The binder, a nanobody, covered a patch of helix, strand and loop on the HipA N-terminal subdomain 1 domain-containing protein from Clostridium, a surface where nonpolar side chains lay among acidic ones. All structures and binding outcomes here were computed, and none was checked by experiment.

Target sequence: MEHSLNLVWKNENGDSFNVGQLSFRSEKYYFQYDQEGVKKAKDSGFEPLPSFPRTNSKYFKEELFTTFRSWLGEKDHREHKEEVTLETLKNLGNGDFQLV

Starting binder: EVQLVESGGGLVEAGGSLRLSCVASGLIFSYHSMAWFRQVPGQEREFVSHINPNGSRTYYADSVKGRFTISRDNAKNAMYLQMNELKPDDTAVYYCAARFGGGRSHRKASFFSFWGQGTQVTVSS

Structure prediction before any mutation:
């Protein structure tokens, strides 16, 4: 069964926008922006994440993206298993962003 | 552990200049917006300036526009504030702050996750 989390961005007024999706399947992590959510969020000042600068690209890699790994507060991920389940990432956030 | 370390504060005569630096460690600097705030004892922290992760967008409080310039060097994990035409009203402790991600300038201190210990700027008349 596919596991996925939505990436939510909140503006200064507390309004929430679904701006993307992180998923894991076939031993790979995928990230993709939600086009309508990003379009609406840009009117409120949203900027693409630094590590995912193109909003119309699909990103994937065999290990968790550095962006989300950095939200776990790890100084050196070599002290933990490199495999991180999406369930572990649920409700994780940083700044204006949260995975839900 | 994230550390933000400010330097470059001091005593200067009105009309003079100072350059503040903030060096960051323990975070991926290029993923963070950086800001300067300042505080006079007994008052809330006041927004001074903000720069987004890649440096392409900068924002200033009206009271410092045209006199202060924020910049960053992501290769050195550093942010700077060039302060020209200093006035006694600029006297304060200046703090470096960081938050994840870009976006519209956030002028409230509560939006920033990491803070330095501050550097004193004193402008004599």
């Amino acid at each position: 069964m596919e596991h996925s989390l939505n990436l939510v961005w909140k503006n200064e007024n507390g309004d929430s926008f679904n701006v993307g999706q992180l998923s894991f399947r076939s031993e790979k992590y995928y990230f993709q922006y939600d086009q309508e959510g990003v379009k609406k969020a840009k009117d409120s000042g949203f900027e693409p994440l630094p590590s995912f600068p193109r909003t119309n690209s699909k990103y994937f890699k065999e290990e968790l993206f550095t962006t989300f790994r950095s939200w776990l507060g790890e100084k050196d991920h070599r002290e933990h298993k490199e495999e991180v389940t999406l369930e572990t990432l649920k409700n994780l956030g940083n700044g204006d962003f949260q995975l839900v | 552990e994230v550390q933000l370390v400010e330097s470059g504060g001091g005593l200067v005569e009105a009309g003079g200049s100072l350059r503040l630096s903030c060096v960051a460690s323990g975070l991926i600097f290029s993923y963070h917006s950086m800001a300067w705030f300042r505080q006079v004892p007994g008052q809330e922290r006041e927004f001074v300036s903000h720069i987004n992760p890649n440096g392409s967008r900068t924002y200033y409080a009206d009271s410092v526009k045209g006199r202060f310039t924020i910049s960053r060097d992501n290769a050195k994990n550093a942010m700077y504030l060039q302060m020209n035409e200093l006035k006694p009203d600029d006297t304060a402790v200046y703090y470096c702050a960081a938050r994840f991600g870009g976006g519209r300038s956030h002028r409230k201190a509560s939006f920033f996750s990491f803070w330095g210990q501050g550097t004193q700027v004193t402008v004599s008349s």

Numbering runs sequentially along each chain, with no antibody scheme. At the start, binder F100 in CDR3 sat against target L49, T67, W71, N94 and F97, while binder Y31 and P53 met target P50. Binder R57 and R99 formed salt bridges with target E47 and D96, respectively. Each design was built on the baseline, the best binder so far, and substitution positions always refer to the binder.

## Design 1

The substitutions were I to T at position 28 and G to L at position 103. I28 in CDR1 had grazed target T66 and S70, and the G103 backbone in CDR3 had hydrogen-bonded to target E47.

I'd call this pair a heavy loser for predicted binding. No reliable complex emerged. Leucine may have restricted a backbone that needed glycine's freedom, though the more polar threonine could also have been responsible.

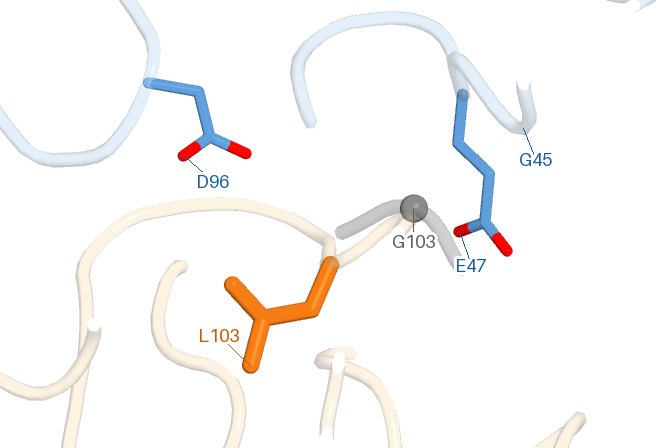
G103L near target G45, E47 and D96, with the variant laid onto the earlier pose (old side chain gray, new orange, target blue). Throughout, dashed lines are the polar contacts of just the one model drawn; the text goes by what most predictions agree on, which may be fewer bonds.

## Design 2

This design changed R to K at position 99 and S to N at position 105, both in CDR3. R99 had paired with target D96, and S105 had brushed target E12.

After these substitutions, predicted affinity was higher, and this became the baseline. K99 kept the salt bridge and N105 rested against E12. The longer amide plausibly reached the target better than serine, but neither change was tested alone.

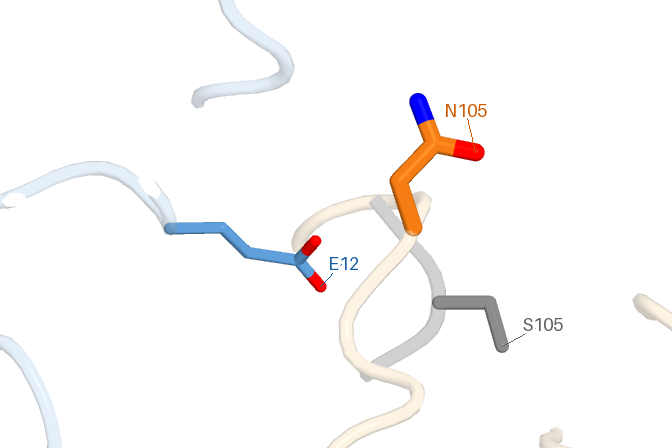
S105N beside target E12.

## Design 3

The substitutions were S to M at position 30, Y to H at 31, P to V at 53 and G to F at 101. Y31 had lain against target P50, S51, T66 and T67. P53 had rested on P50, which S30 only skimmed, and G101 had grazed target F97.

The variant's predicted affinity fell far below the baseline, and it could not be placed with confidence. Disturbing the rings around P50, or adding bulk beside binder F100, could explain that.

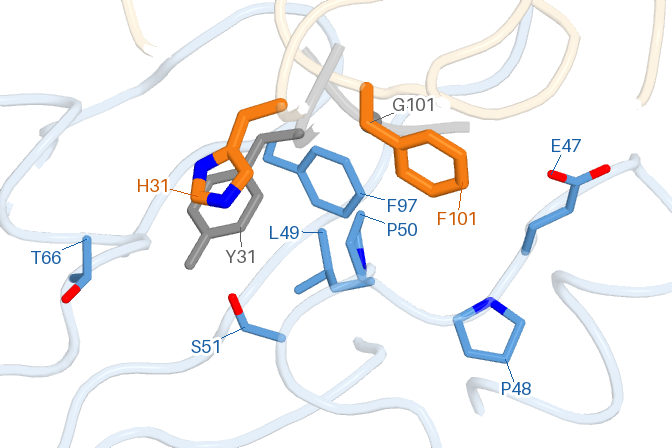
Y31H and G101F with target E47, P48, L49, P50, S51, T66 and F97.

## Design 4

The only substitution was I to L at position 28, where isoleucine had lightly touched target T66 and S70.

With this change, predicted binding went down. Leucine made the same faint contacts, so these did not explain the loss. Isoleucine's branching close to the backbone may have suited the shape of CDR1 better.

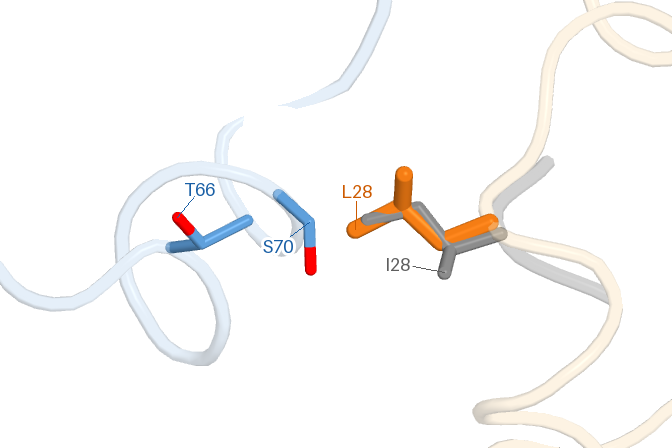
I28L near target T66 and S70.

## Design 5

This design changed S to F at position 30 and H to K at position 106. S30 had skimmed target P50. H106 in CDR3 had leaned on target E12, bonded to it through the backbone, and hydrogen-bonded to target D96.

Together the substitutions disfavored binding in the prediction. F30 still only skimmed P50, while K106 formed a salt bridge with D96 but lost the E12 contacts. The charge pair may have been a poor trade, although F30's share was unknown.

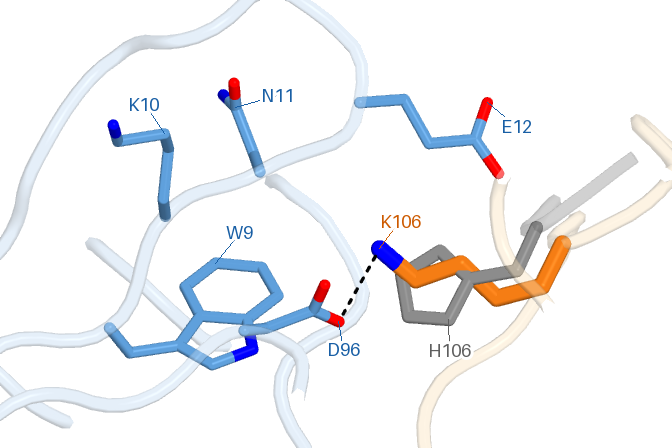
H106K among target W9, K10, N11, E12 and D96.

## Design 6

Here the substitution was I to A at position 28, trimming the side chain that had brushed target T66 and S70.

The mutant's predicted binding was greatly diminished, with no dependable binding mode. Alanine fared worse than leucine, suggesting that both bulk and shape mattered here, perhaps to support CDR1 itself.

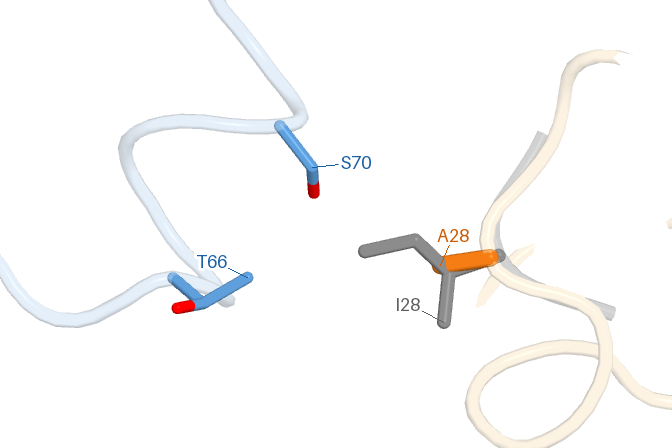
I28A near target T66 and S70.

## Design 7

The single substitution was S to R at position 30, a CDR1 site in glancing contact with target P50.

I'd call this a winner for predicted binding, and it became the baseline, with K99 and N105 retained. R30 also just grazed P50, so its direct contacts offered no explanation. A positive charge may have suited the acidic surface at longer range. In this model, binder N105 engaged the target extensively, while H106 no longer held a consistent contact.

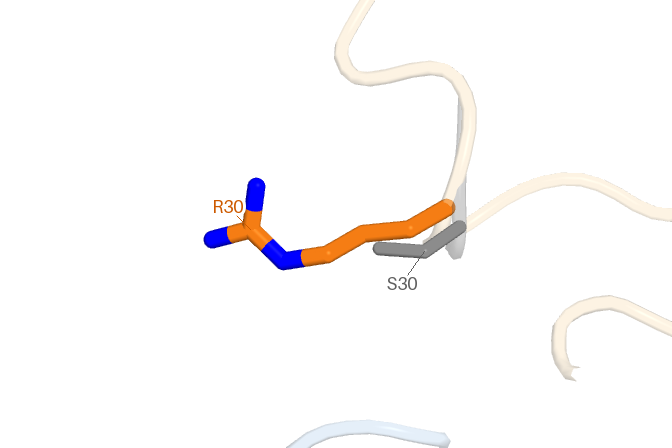
S30R, with no target residue close enough to draw.

## Design 8

The substitutions were S to A at position 33, in CDR1, and H to K at position 106. Neither old residue had consistently touched the target in this baseline.

After the pair, predicted affinity was much lower. Neither new residue engaged the target, and the salt bridge K106 made in design 5 was absent. Any cause was probably indirect, such as altered loop shape.

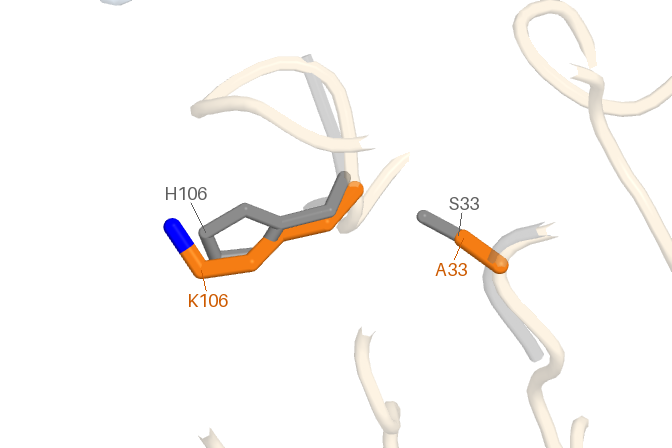
H106K and S33A, with no target residue within drawing range.

## Design 9

This design changed Y to G at position 31, K to Q at 99, R to S at 104 and S to H at 113. Y31 had rested on target S51 and T66, K99 had paired with target D96, and S113 had grazed target G95. R104 had hydrogen-bonded to the backbones of target D43 and G45 and lain against G45.

Predicted affinity decreased sharply relative to the baseline, and no trustworthy pose was found. Removing an aromatic ring and two positive charges probably weakened several anchors at once.

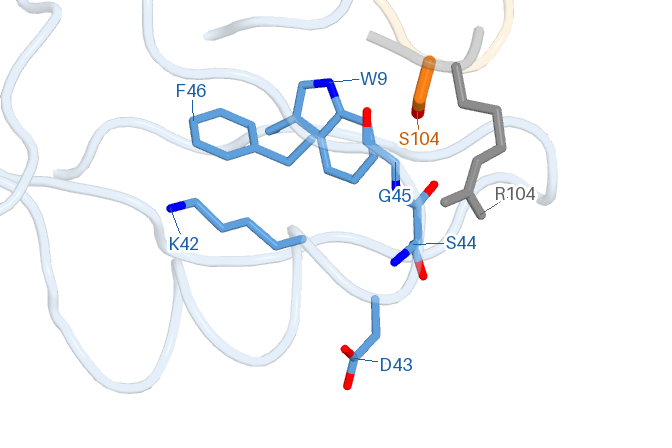
R104S laid onto the earlier pose, with target W9, K42, D43, S44, G45 and F46.

## Design 10

The substitutions were R to K at position 30, Y to W at 31, R to H at 104 and F to I at 111. R30 had brushed target P50, Y31 had met S51 and T66, R104 had held D43 and G45, and F111 had leaned on E12.

With these made, predicted binding went far down. K30 still brushed P50, and W31 added contact with P50 and T67. H104 kept G45 and reached E47 but lost the D43 bond, while I111 only grazed E12 and D96. Binder N105 lost its hold on target K10, N11 and E12, though binder K108 gained a bond to the E12 backbone. The CDR3 losses seemed to outweigh the broader tryptophan contact.

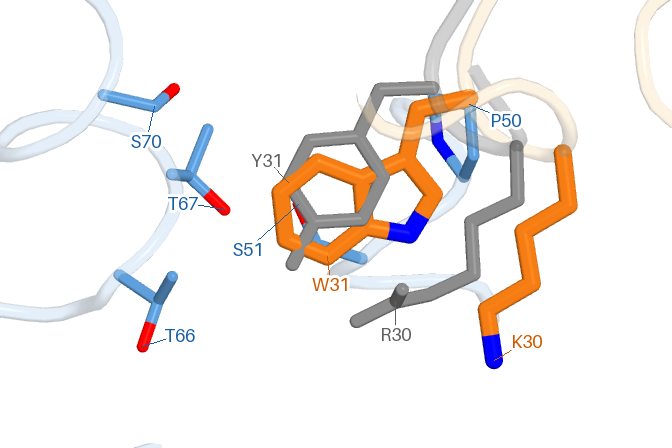
Y31W and R30K with target P50, S51, T66, T67 and S70.

## Design 11

This design changed K to R at position 99, R to Y at 104, N to S at 105 and F to Y at 112. K99 had paired with target D96, and R104 had held target D43 and G45. N105 had hydrogen-bonded to target D96 and the K10 and E12 backbones, nestling against N11, E12 and D96. F112 had no regular contact.

These CDR3 substitutions strongly disfavored predicted binding, leaving the pose uncertain. R99 and S105 had both been compatible with the starting complex, making Y104 a suspect, but an unproven one.

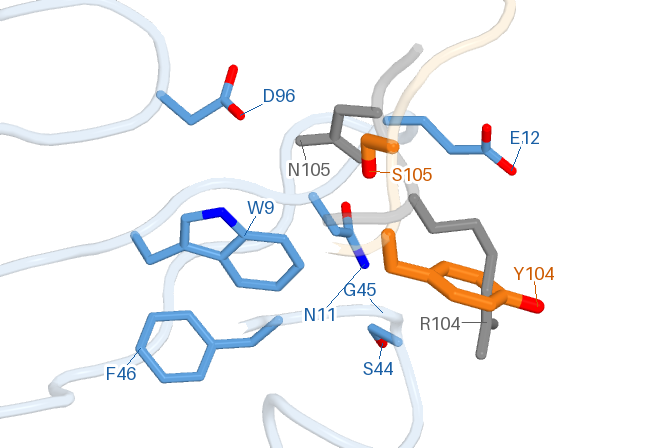
R104Y and N105S laid onto the earlier pose, with target W9, N11, E12, S44, G45, F46 and D96.

## Design 12

The substitutions were S to A at position 33 and N to P at position 105. S33 had no lasting contact, whereas N105 had engaged target K10, N11, E12 and D96.

The mutant's predicted binding was diminished. A33 stayed uninvolved, and P105 merely skimmed E12. Binder H106 picked up a bond to D96, but Y31 lost target T66 and R104 lost target D43. Proline cannot donate hydrogen bonds, which likely contributed.

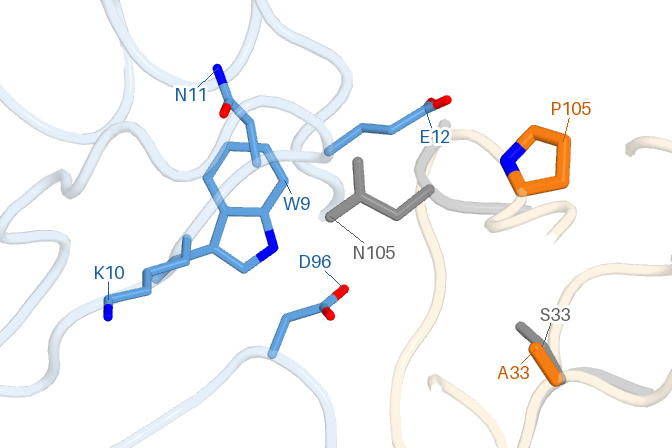
N105P and S33A with target W9, K10, N11, E12 and D96.

## Design 13

This design changed K to P at position 99, G to R at 102, R to Y at 104 and N to H at 105. G102 had lightly touched target E47 and D96. K99 had paired with D96, R104 had bonded to D43 and G45, and N105 to K10, E12 and D96.

I'd call the combination a clear loser by a wide predicted margin. No convincing complex formed. Proline removed the salt-bridging charge, and the other changes may have crowded CDR3 or broken its hydrogen bonds.

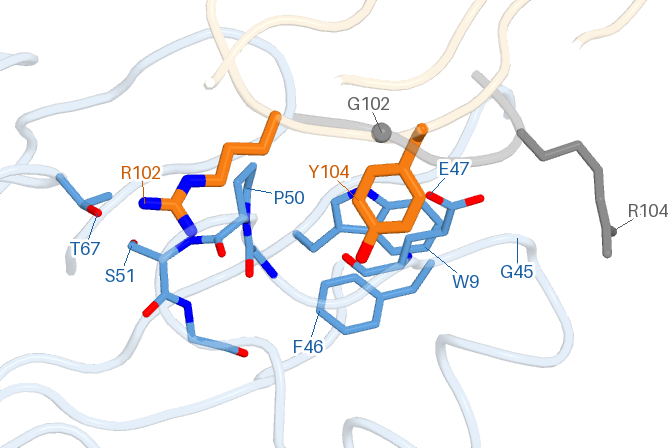
R104Y and G102R laid onto the earlier pose, with target W9, G45, F46, E47, L49, P50, S51, F52 and T67.

## Design 14

The substitution H to K at position 106 was made alone, at a site without stable target contact.

Afterward, predicted affinity was much lower. K106 made no stable contact either, leaving the loss unexplained. On this baseline, lysine was enough to cause a large drop like that of design 8, without A33.

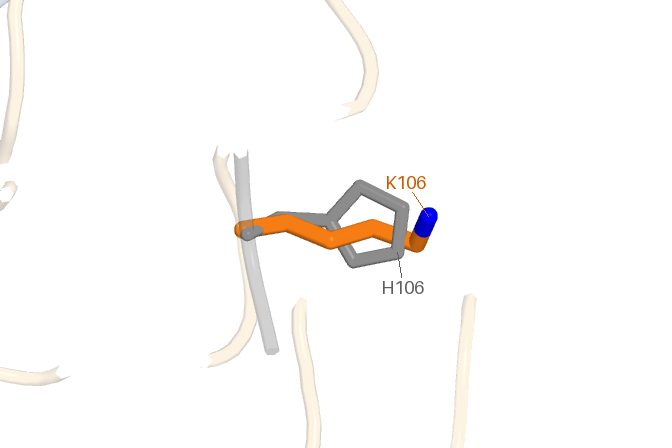
H106K, with no target residue near enough to show.

## Design 15

The substitutions were R to Y at position 30, G to L at 101, G to F at 102 and G to L at 103. R30 and G101 had grazed target P50, G102 had brushed target E47 and D96, and the G103 backbone had bonded to E47.

The variant's predicted affinity dropped steeply, and no pose was credible. Every design that replaced one of these glycines had fared this way, suggesting a need for a small, flexible segment, although other changes always came along.

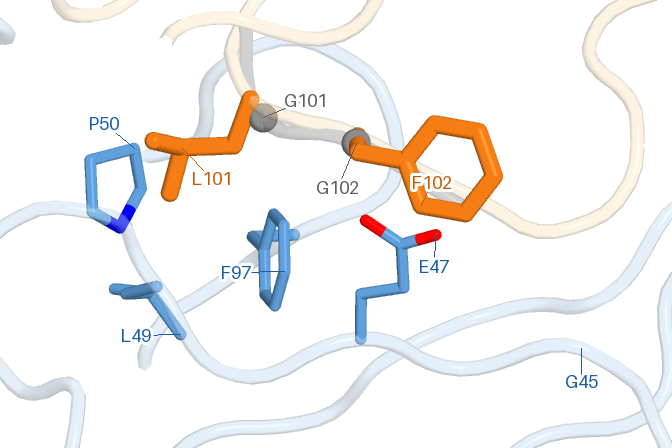
G101L and G102F laid onto the earlier pose, with target G45, E47, L49, P50 and F97.

## Design 16

This design changed only N to P at position 105, replacing the amide that had engaged target K10, N11, E12 and D96.

With proline there, predicted binding went down heavily. P105 had no persistent contact, though binder H106 settled against E12. The result isolated the substitution and pointed to the value of asparagine's hydrogen bonds or backbone freedom. Why the loss was milder alongside A33 in design 12 remained unclear.

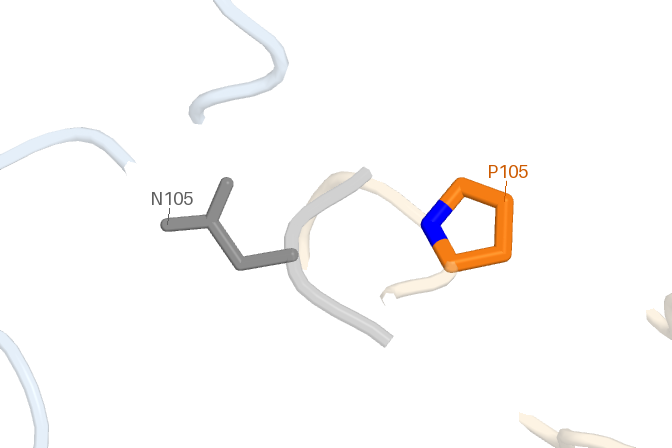
N105P with the old binder laid onto the new pose, and no target residue close enough to draw.

## Design 17

The substitutions were S to A at position 33, H to K at 106, A to L at 109 and F to Y at 112. None of the old residues had consistently touched the target.

Together they favored predicted binding, and this became the baseline. Binder K106, R107 and K108 all made backbone hydrogen bonds to target E12, and N105 reached target W9, although Y31 lost target T66. A33, L109 and Y112 made no regular contact. Only L109 and Y112 separated this design from design 8, so one or both presumably helped position CDR3 against E12.

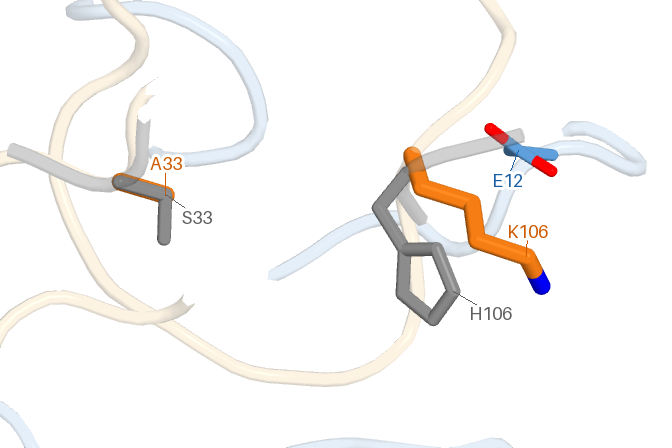
H106K and S33A with target E12.

## Design 18

This design changed Y to F at position 31, K to H at 99, N to G at 105 and K to A at 106. Y31 had rested on target P50 and S51, and K99 had paired with D96. N105 had engaged W9 through E12 and D96, and K106 had bonded to E12.

The mutant's predicted binding was severely diminished, with no reliable placement. Histidine is mostly uncharged and glycine has no side-chain amide, so weakened bonding to D96 and around E12 was a plausible cause.

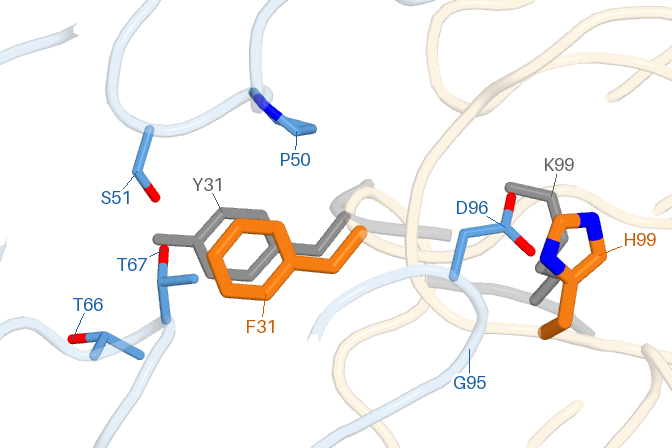
Y31F and K99H with target P50, S51, T66, T67, G95 and D96.

## What the target favored

Design 17 was the best overall, carrying R30, A33, K99, N105, K106, L109 and Y112. Its predicted binding was far better than the start's, with moderate confidence in the interface.

Final binder: EVQLVESGGGLVEAGGSLRLSCVASGLIFRYHAMAWFRQVPGQEREFVSHINPNGSRTYYADSVKGRFTISRDNAKNAMYLQMNELKPDDTAVYYCAAKFGGGRNKRKLSFYSFWGQGTQVTVSS

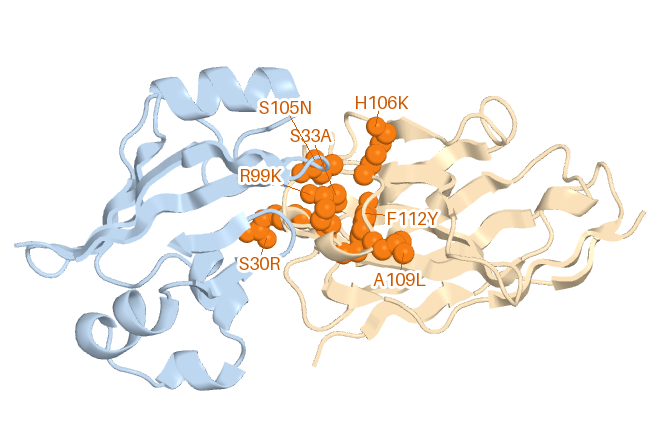
The whole final complex, target pale blue and binder pale orange, with side chains that differ from the start as orange spheres.

The predictions favored an interface carried mainly by CDR3. Aromatic F100, never varied, covered target L49, T67, W71, N94 and F97, while binder Y31 and P53 met target P50. Positive side chains at binder positions 57 and 99 paired with target E47 and D96. Binder R104 held the target backbone at D43 and G45, and the small amide of N105 engaged target W9 through E12 and D96. Backbone bonds from binder residues 106 to 108 gathered around target E12, with aromatic F111 alongside.

At the margins, the predictions preferred isoleucine at binder position 28 and arginine at 30, and favored K106 only in the design that also carried A33, L109 and Y112. They argued against shrinking I28 or placing proline at 105. Less directly, since these changes came in groups, they also argued against bulky residues at glycines 101 to 103 and against giving up the positive charges at 99 and 104.